# Mutating a minibinder against a Pseudomonas MutT/nudix protein

The target is a MutT/nudix protein from the Pseudomonas syringae group, possibly a single domain of it. The site comprises a strand available for backbone pairing, the neighbouring sheet surface, nearby loops and a bit of helix.

Target sequence: MKQRATVICKRDGQVLYVRKPKSRWALPGGKIEAGETPFQAAVRELCEETGLENLDLLYLAVYEKGEVTHYVFTTQVPASSEPSPQTNGLRPTISGP

Starting binder: MIEYLWIPYSEVYRAAKGLPINVKADEYEIVDVGDFEEDDRPLMAFIFRNSRLAEILLDLEDQ

Backbone model:
Amino acid sequence: MKQRATVICKRDGQVLYVRKPKSRWALPGGKIEAGETPFQAAVRELCEETGLENLDLLYLAVYEKGEVTHYVFTTQVPASSEPSPQTNGLRPTISGP
Amino acid sequence: MIEYLWIPYSEVYRAAKGLPINVKADEYEIVDVGDFEEDDRPLMAFIFRNSRLAEILLDLEDQ
């Protein structure tokens, strides 16, 4: 049975979605690895995809469909916090304002 | 590079009611994935529709 953790990030009456290039929009999240709790996976995946850390995640629901179990968490994101990908230093800045 | 999009709750509630939203509709579908409490129910349906797995589940449930 596959297990996944997903996080509903709320800020100012809005919900955060993420997308890798050429992919569909999705909530932050991913596969729960061996030896992780759903909470630990939610924290790890949120940080990996968005850089958001030190947030209070609340367990909201579990949903089973087919052979996949989905663990869903919610969190409040401070108004000043912005998600950021891991930067590898290759991003061009020449054409910025 | 990962892209980010903030979707207002008002847009989620409109999508759950089948009304037009300011998000590209061809990447989203509304799904009722179960009974959840109050203000989170439309968010849950919108969430599952917008994930790859929710799209697969939608196809299976609509058959």
């Amino acid at each position: 049975m596959k297990q996944r953790a997903t996080v509903i990030c709320k800020r100012d009456g809005q919900v955060l979605y993420v997308r890798k290039p050429k992919s569909r929009w999705a909530l932050p999240g991913g596969k729960i690895e061996a030896g992780e709790t759903p909470f630990q996976a939610a924290v790890r995946e949120l940080c990996e995809e968005t850089g958001l850390e030190n947030l209070d995640l609340l367990y909201l629901a579990v949903y089973e469909k087919g052979e996949v179990t989905h663990y869903v968490f919610t969190t409040q994101v401070p108004a000043s916090s912005e998600p950021s990908p891991q930067t590898n230093g290759l991003r061009p800045t020449i054409s910025g304002p | 590079m990962i892209e980010y999009l903030w979707i207002p709750y008002s847009e989620v509630y409109r999508a759950a009611k089948g009304l037009p939203i300011n998000v590209k509709a061809d990447e989203y579908e509304i799904v009722d994935v179960g009974d959840f409490e109050e203000d989170d129910r439309p968010l849950m349906a919108f969430i599952f529709r917008n994930s790859r797995l929710a799209e697969i589940l939608l196809d299976l449930e609509d058959q």

All structures and binding changes here are computational predictions, not laboratory observations. Each variant is built from and compared with the incumbent, the best design so far. Mutations are always in the binder.

## Arginine in place of Tyr4, methionine in place of Leu60

Tyr4, on the binder's first strand, nestles among target Leu16, Val18, Thr50 and the Pro83 to Pro85 loop, hydrogen bonding to the Glu49 backbone. Binder Leu60, in the third helix, has no stable target contact.

This variant's predicted affinity decreases, and the model cannot place it reliably. Putting a charge in a largely nonpolar niche is a plausible cause, but neither mutation is tested alone.

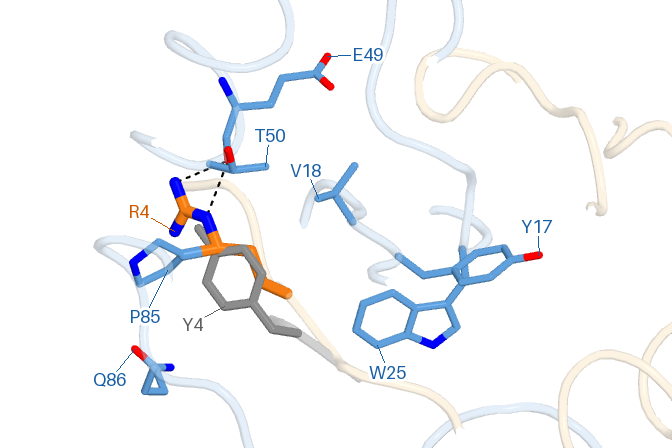
Arginine (orange) in place of Tyr4 (gray), with target residues in blue, including Val18, Glu49, Thr50 and Pro85. Throughout, dashed lines are the polar contacts of just the one model drawn; a bond that most other predictions lack is treated as absent in the text.

## Lysine in place of Leu5, tyrosine in place of Phe46

Leu5 pairs its backbone with target Tyr17 and leans on Trp25. Phe46, in the binder's second helix, only grazes Tyr17.

Should both mutations be made, recognition is expected to continue about unaltered, so the starting design stays. Lys5 keeps both contacts, perhaps because its long aliphatic stem can stand in for leucine, while Tyr46 finds no lasting partner. The binder shifts, and its Tyr4 hydrogen bond moves from target Glu49 to Glu82.

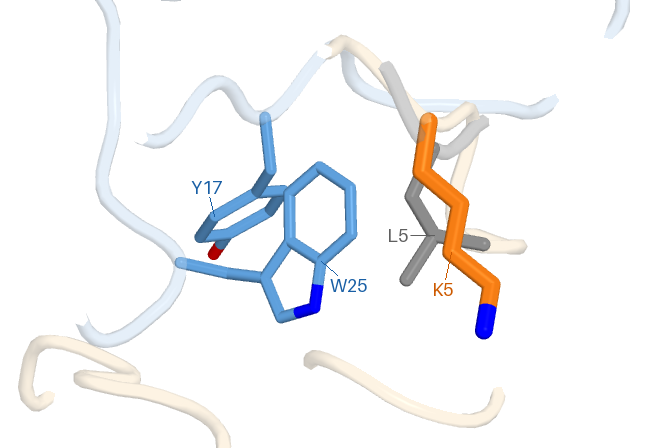
Lysine in place of Leu5, beside target Tyr17 and Trp25.

## Serine in place of Phe46

Here Phe46, with its glancing contact to target Tyr17, changes alone.

The predicted binding verdict is greatly improved, and this becomes the incumbent. The binder repositions, with Ser46 against target Tyr63. Binder Ile2, Trp6 and Val12 gain contacts with target Lys20, Lys10 and Val15, respectively. Since tyrosine brings no such benefit in the paired variant, removing bulk may be what lets the helix settle.

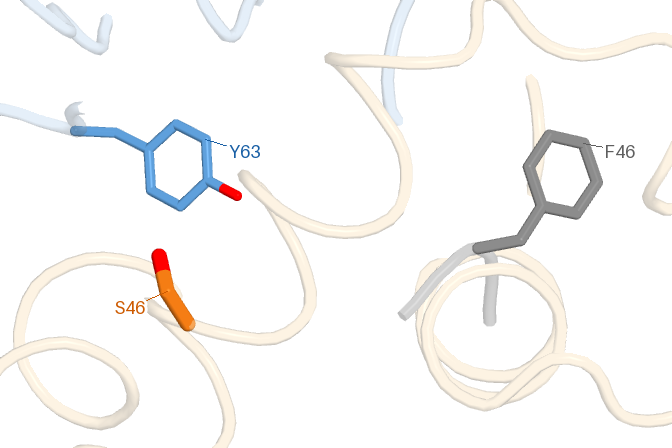
Serine in place of Phe46 near target Tyr63, with the old binder overlaid on the new pose.

## Phenylalanine in place of Tyr4

This removes the hydroxyl from Tyr4, which both touches target Glu49 and hydrogen bonds to its backbone.

The computed result is much weaker binding. The ring keeps its other neighbours but loses both interactions with Glu49, and binder Asp39 loses a hydrogen bond to target His70. The hydroxyl seems to help anchor this incumbent.

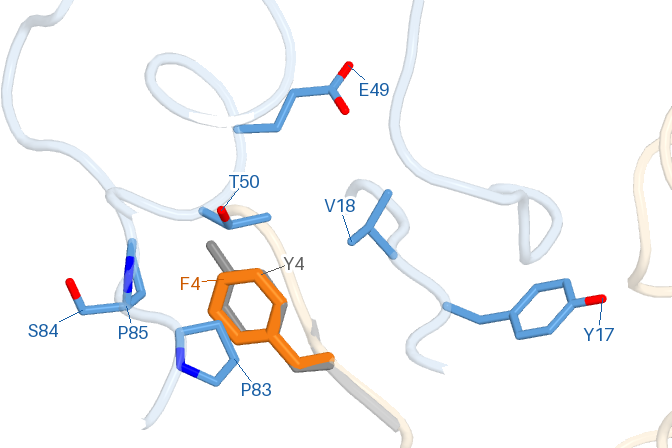
Phenylalanine in place of Tyr4, among target Val18, Glu49, Thr50 and Pro83 to Pro85.

## Arginine in place of Glu3

Glu3, on the first strand, holds target Arg19 through a backbone hydrogen bond and a salt bridge, and also touches Trp25.

Against the incumbent, arginine likely ties on predicted binding and is not kept. The backbone bond and Trp25 contact survive despite the adjacent positive charges, suggesting that the salt bridge contributes little.

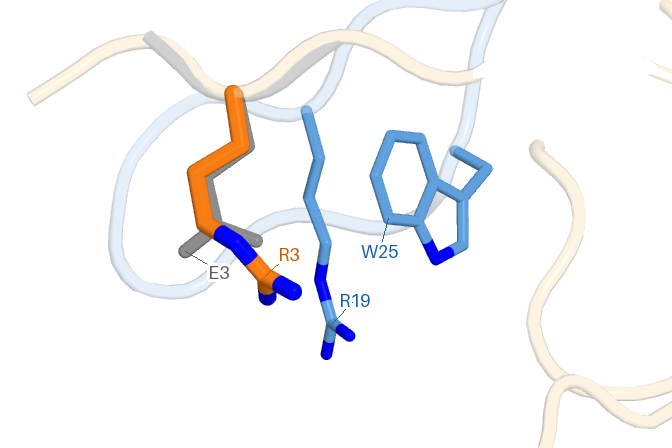
Arginine in place of Glu3, beside target Arg19 and Trp25.

## Threonine in place of Ile56

Ile56, in the third helix, rests on target Leu60.

The variant's modelled affinity decreases sharply. Thr56 still reaches that leucine and adds a backbone hydrogen bond to target Lys10, but binder Trp6, Glu29 and Val31 lose their respective contacts with Lys10, Arg19 and Trp25. A smaller, polar residue may support the overall packing less well.

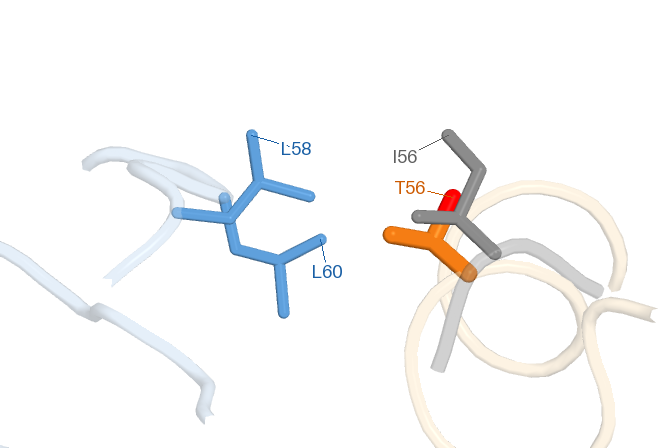
Threonine in place of Ile56, near target Leu58 and Leu60.

## Arginine in place of Asp40

In the incumbent, Asp40 on the second helix sits against target Leu27 and hydrogen bonds to its backbone.

With this mutation, recognition is predicted to deteriorate badly. Arg40 leaves Leu27 and merely brushes target Lys65, and contacts elsewhere drop away. A short carboxylate can accept a hydrogen bond from a backbone amide, whereas arginine's side chain cannot, which probably explains the loss.

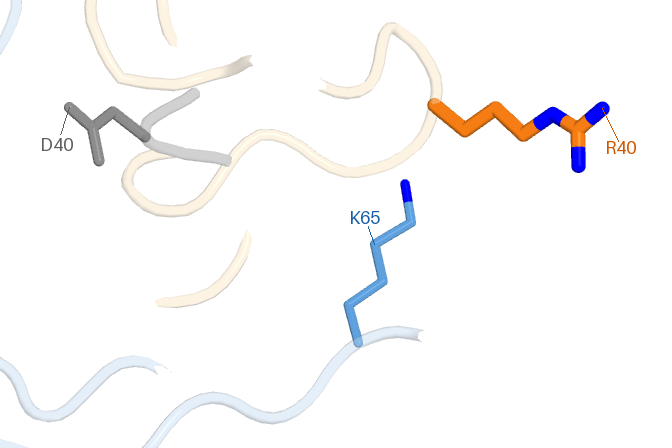
Arginine in place of Asp40 near target Lys65, with the old binder overlaid on the new pose.

## Phenylalanine in place of Leu5

Leu5 lies in the paired strand, bonded to target Tyr17 and touching Trp25.

The modelled verdict on binding is much worse. Phe5 has the same partners, so the contacts do not explain it. Given that lysine is tolerated in an earlier paired variant, a rigid ring may simply fit poorly.

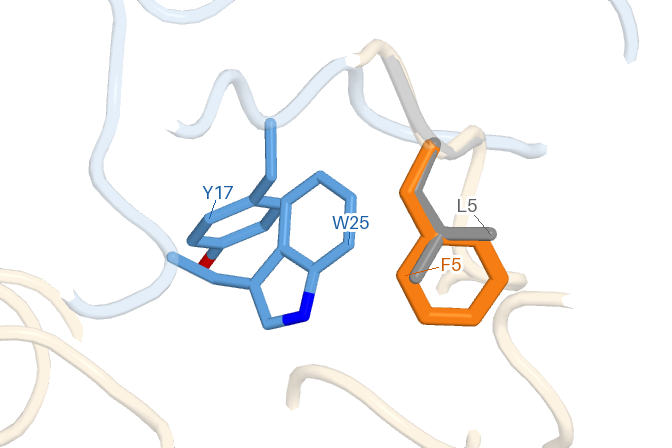
Phenylalanine in place of Leu5, beside target Tyr17 and Trp25.

## Methionine in place of Ile7

Ile7 continues the strand pairing at target Val15, with its side chain on Tyr17.

Binding computes as far weaker. Met7 retains both interactions, but binder Ile2 and Trp6 disengage from target Lys20 and Lys10. Beta-branched isoleucine may hold the strand in shape better than flexible methionine.

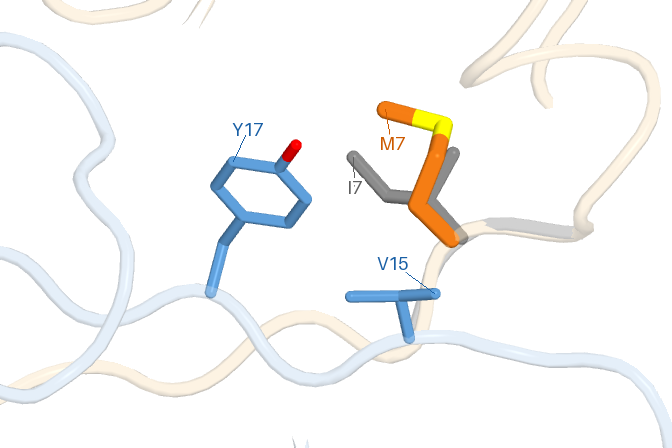
Methionine in place of Ile7, beside target Val15 and Tyr17.

## Aspartate in place of Pro42

Pro42, in the second helix, lies against target Tyr63.

Aspartate likely beats the incumbent on predicted binding, and is carried forward with Ser46. Asp42 keeps the Tyr63 contact and forms a salt bridge with target Lys65, as binder Asp39 now does too. Binder Glu37 and Asp40 also reach target Arg24 and Ala26. Complementing the lysine's charge plausibly secures this helix.

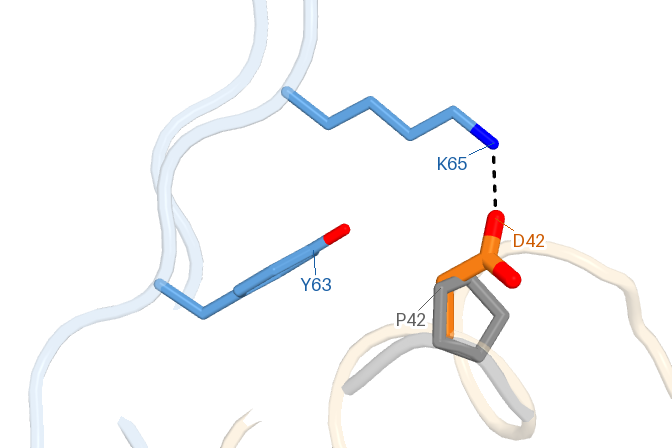
Aspartate in place of Pro42, beside target Tyr63 and Lys65.

## Isoleucine in place of Met1, threonine in place of Tyr4

Met1 only skims target Arg19 and Pro21, while Tyr4 fills its niche beside Glu49.

This variant's predicted affinity decreases. Ile1 picks up target Thr87, but Thr4 retains only Leu16 and Pro83 and loses the Glu49 hydrogen bond. Threonine is probably too short for the niche, although the two mutations' effects cannot be separated.

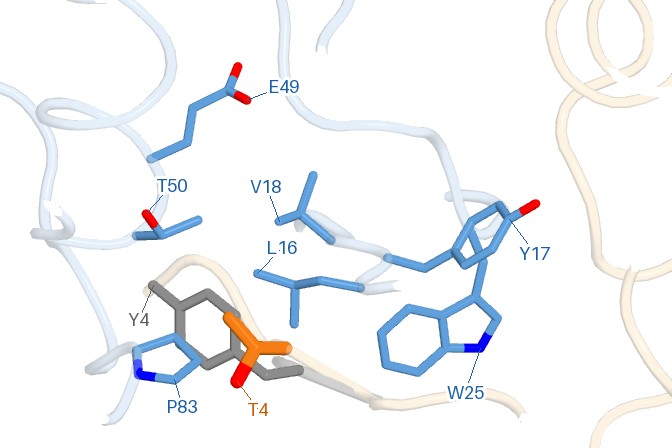
Threonine in place of Tyr4, with target Leu16, Val18, Glu49, Thr50 and Pro83.

## Glutamate in place of Tyr9

Tyr9, in the first helix, covers target Lys10 and Gly13 to Val15, with a backbone bond to Gly13.

Should glutamate go in, predicted recognition stays about level, and the incumbent stands. Glu9 keeps the backbone bond and gains a salt bridge to Lys10, which may offset the lost packing against Gln14 and Val15.

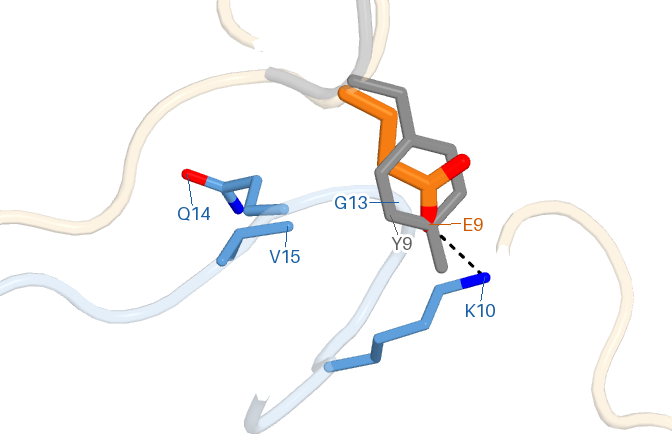
Glutamate in place of Tyr9, near target Lys10, Gly13, Gln14 and Val15.

## Aspartate in place of Leu57

Leu57, in the third helix, contacts target Ile8, Lys10 and Leu60, and its backbone hydrogen bonds to Lys10.

The computed verdict is worsened binding. Asp57 has no persistent target contact, and neighbouring Ile56 comes off target Leu60. This greasy patch presumably offers too little to repay stripping water from a carboxylate.

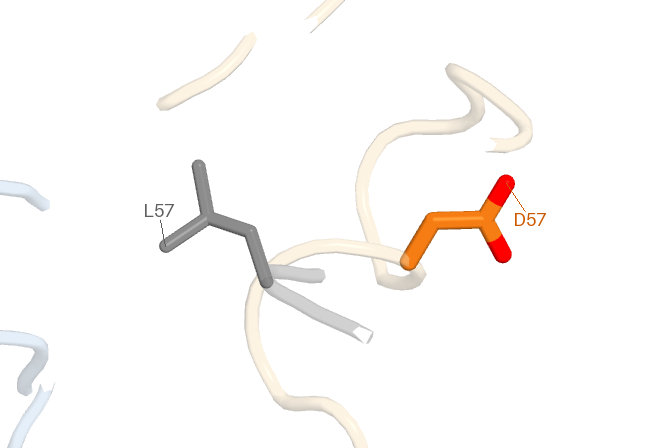
Aspartate in place of Leu57, with the old binder overlaid on the new pose and no target residue near enough to draw.

## Aspartate in place of Glu3

This shortens the acidic side chain that meets target Arg19 and Trp25.

The calculation gives essentially unaltered binding, and Glu3 stays. Asp3 preserves the backbone bond, salt bridge and Trp25 contact, so side-chain length appears to matter little here.

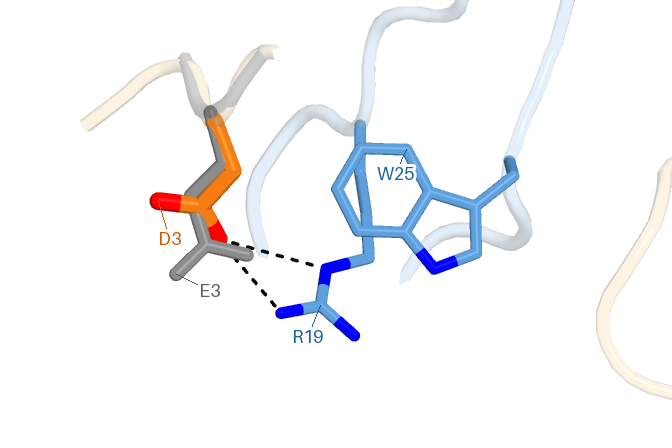
Aspartate in place of Glu3, beside target Arg19 and Trp25.

## Phenylalanine in place of Trp6

Trp6 spreads from the first strand across target Lys10, Arg11, Gln14, Val15, Leu16, Val77 and Pro83.

Against the incumbent, the prediction is a likely tie, and tryptophan remains. Phe6 touches only Arg11, Gln14, Leu16 and Pro83, suggesting that a smaller ring covers the part that matters.

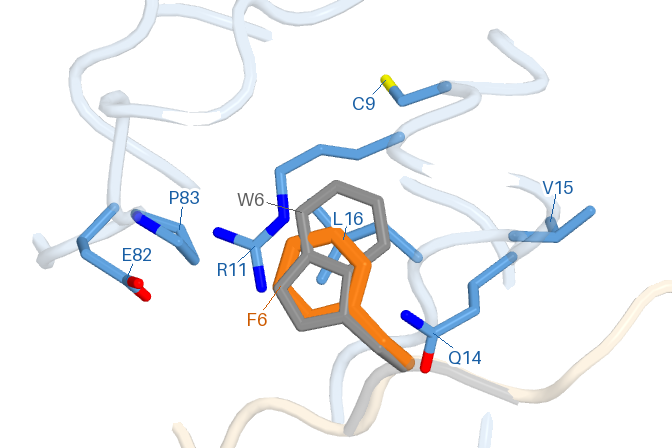
Phenylalanine in place of Trp6, among target Arg11, Gln14, Val15, Leu16 and Pro83.

## Valine in place of Phe36, isoleucine in place of Leu43

Loop residue Phe36 touches target Tyr17 and Trp25. Leu43, in the second helix, sits on target Thr6, Tyr63, His70 and Val72.

The variant's predicted affinity increases, and both mutations join the incumbent. Val36 keeps only Tyr17, Ile43 keeps all of leucine's partners, and binder Leu60 now reaches target Lys10. A better shape fit is possible, but neither mutation can be credited alone.

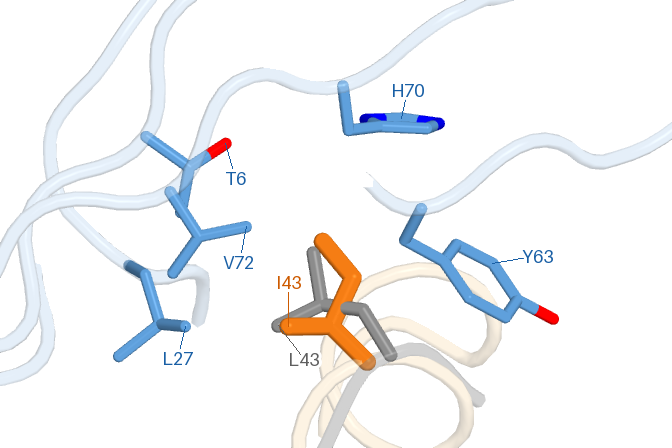
Isoleucine in place of Leu43, with target Thr6, Leu27, Tyr63, His70 and Val72.

## Arginine in place of Glu3, revisited

In the updated incumbent, Glu3 still bridges to target Arg19 and touches Trp25.

Should the charge be reversed, recognition is again expected to hold roughly steady, and the mutation is not adopted. Arg3 keeps the backbone bond and Trp25 contact, which apparently matter more than charge.

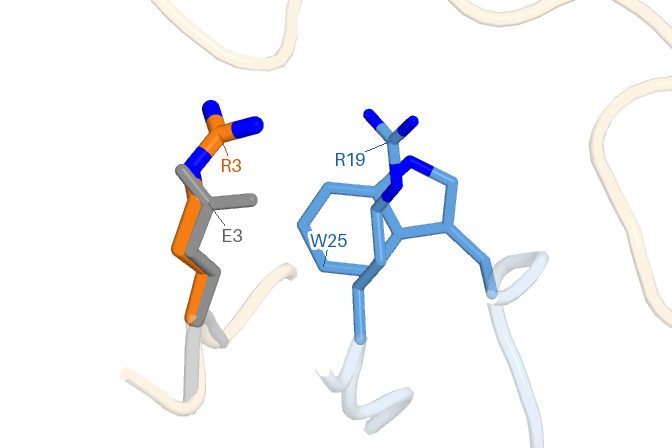
Arginine in place of Glu3, next to target Arg19 and Trp25.

## Phenylalanine in place of Tyr4, revisited

Tyr4 now hydrogen bonds to the backbones of both target Glu49 and Ser84.

The predicted binding verdict is about steady, so Tyr4 stays. Phe4 loses both bonds but keeps all the packing, including the Glu49 contact that it loses in the earlier background. The hydroxyl's value therefore seems to depend on the rest of the binder.

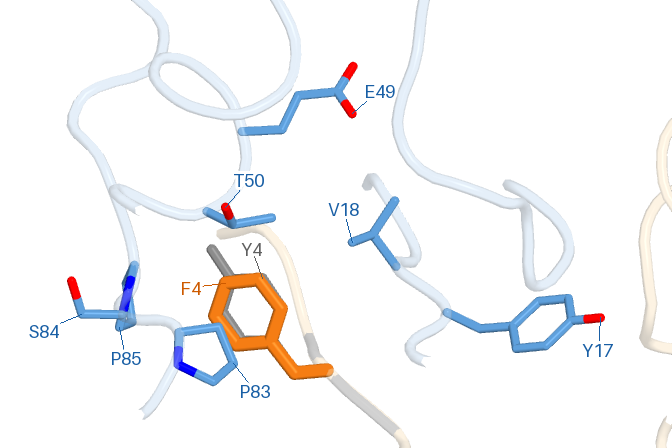
Phenylalanine in place of Tyr4, surrounded by target Val18, Glu49, Thr50 and Pro83 to Pro85.

## What this target wants from a binder

The best design carries Val36, Asp42, Ile43 and Ser46. It is predicted to bind far better than the start, with a confidently modelled interface.

Final binder: MIEYLWIPYSEVYRAAKGLPINVKADEYEIVDVGDVEEDDRDIMASIFRNSRLAEILLDLEDQ

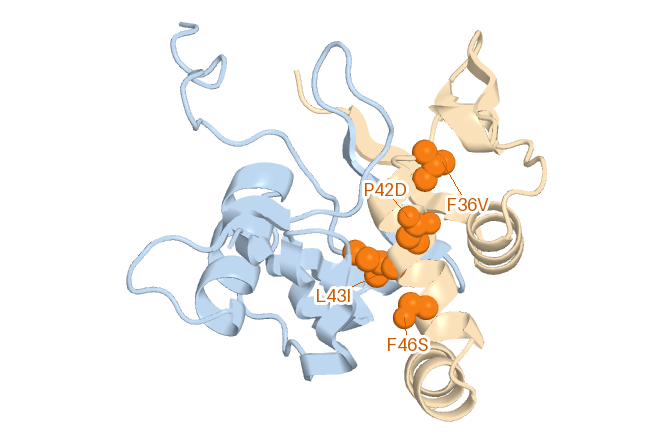
The final complex, with the target pale blue, the binder pale orange and the mutated side chains as orange spheres.

The predictions favor a binder strand whose residues 3, 5 and 7 pair with the backbone of target Arg19, Tyr17 and Val15. Along it, they prefer an aromatic ring at 4, most dependably tyrosine, leucine over phenylalanine at 5, and isoleucine over methionine at 7. Position 3 accepts either charge, 6 takes tryptophan or phenylalanine, and nearby 9 takes tyrosine or glutamate.

On the binder's helices, they favor aspartate at 40 for the target's Leu27 backbone, aspartate at 42 for its Lys65, a branched hydrophobe at 43 and a small serine at 46 beside its Tyr63. Positions 56 and 57 do best as hydrophobes over target Leu60. The choices to avoid there are arginine at 40, a bulky ring at 46, and polar or charged residues on that hydrophobic patch.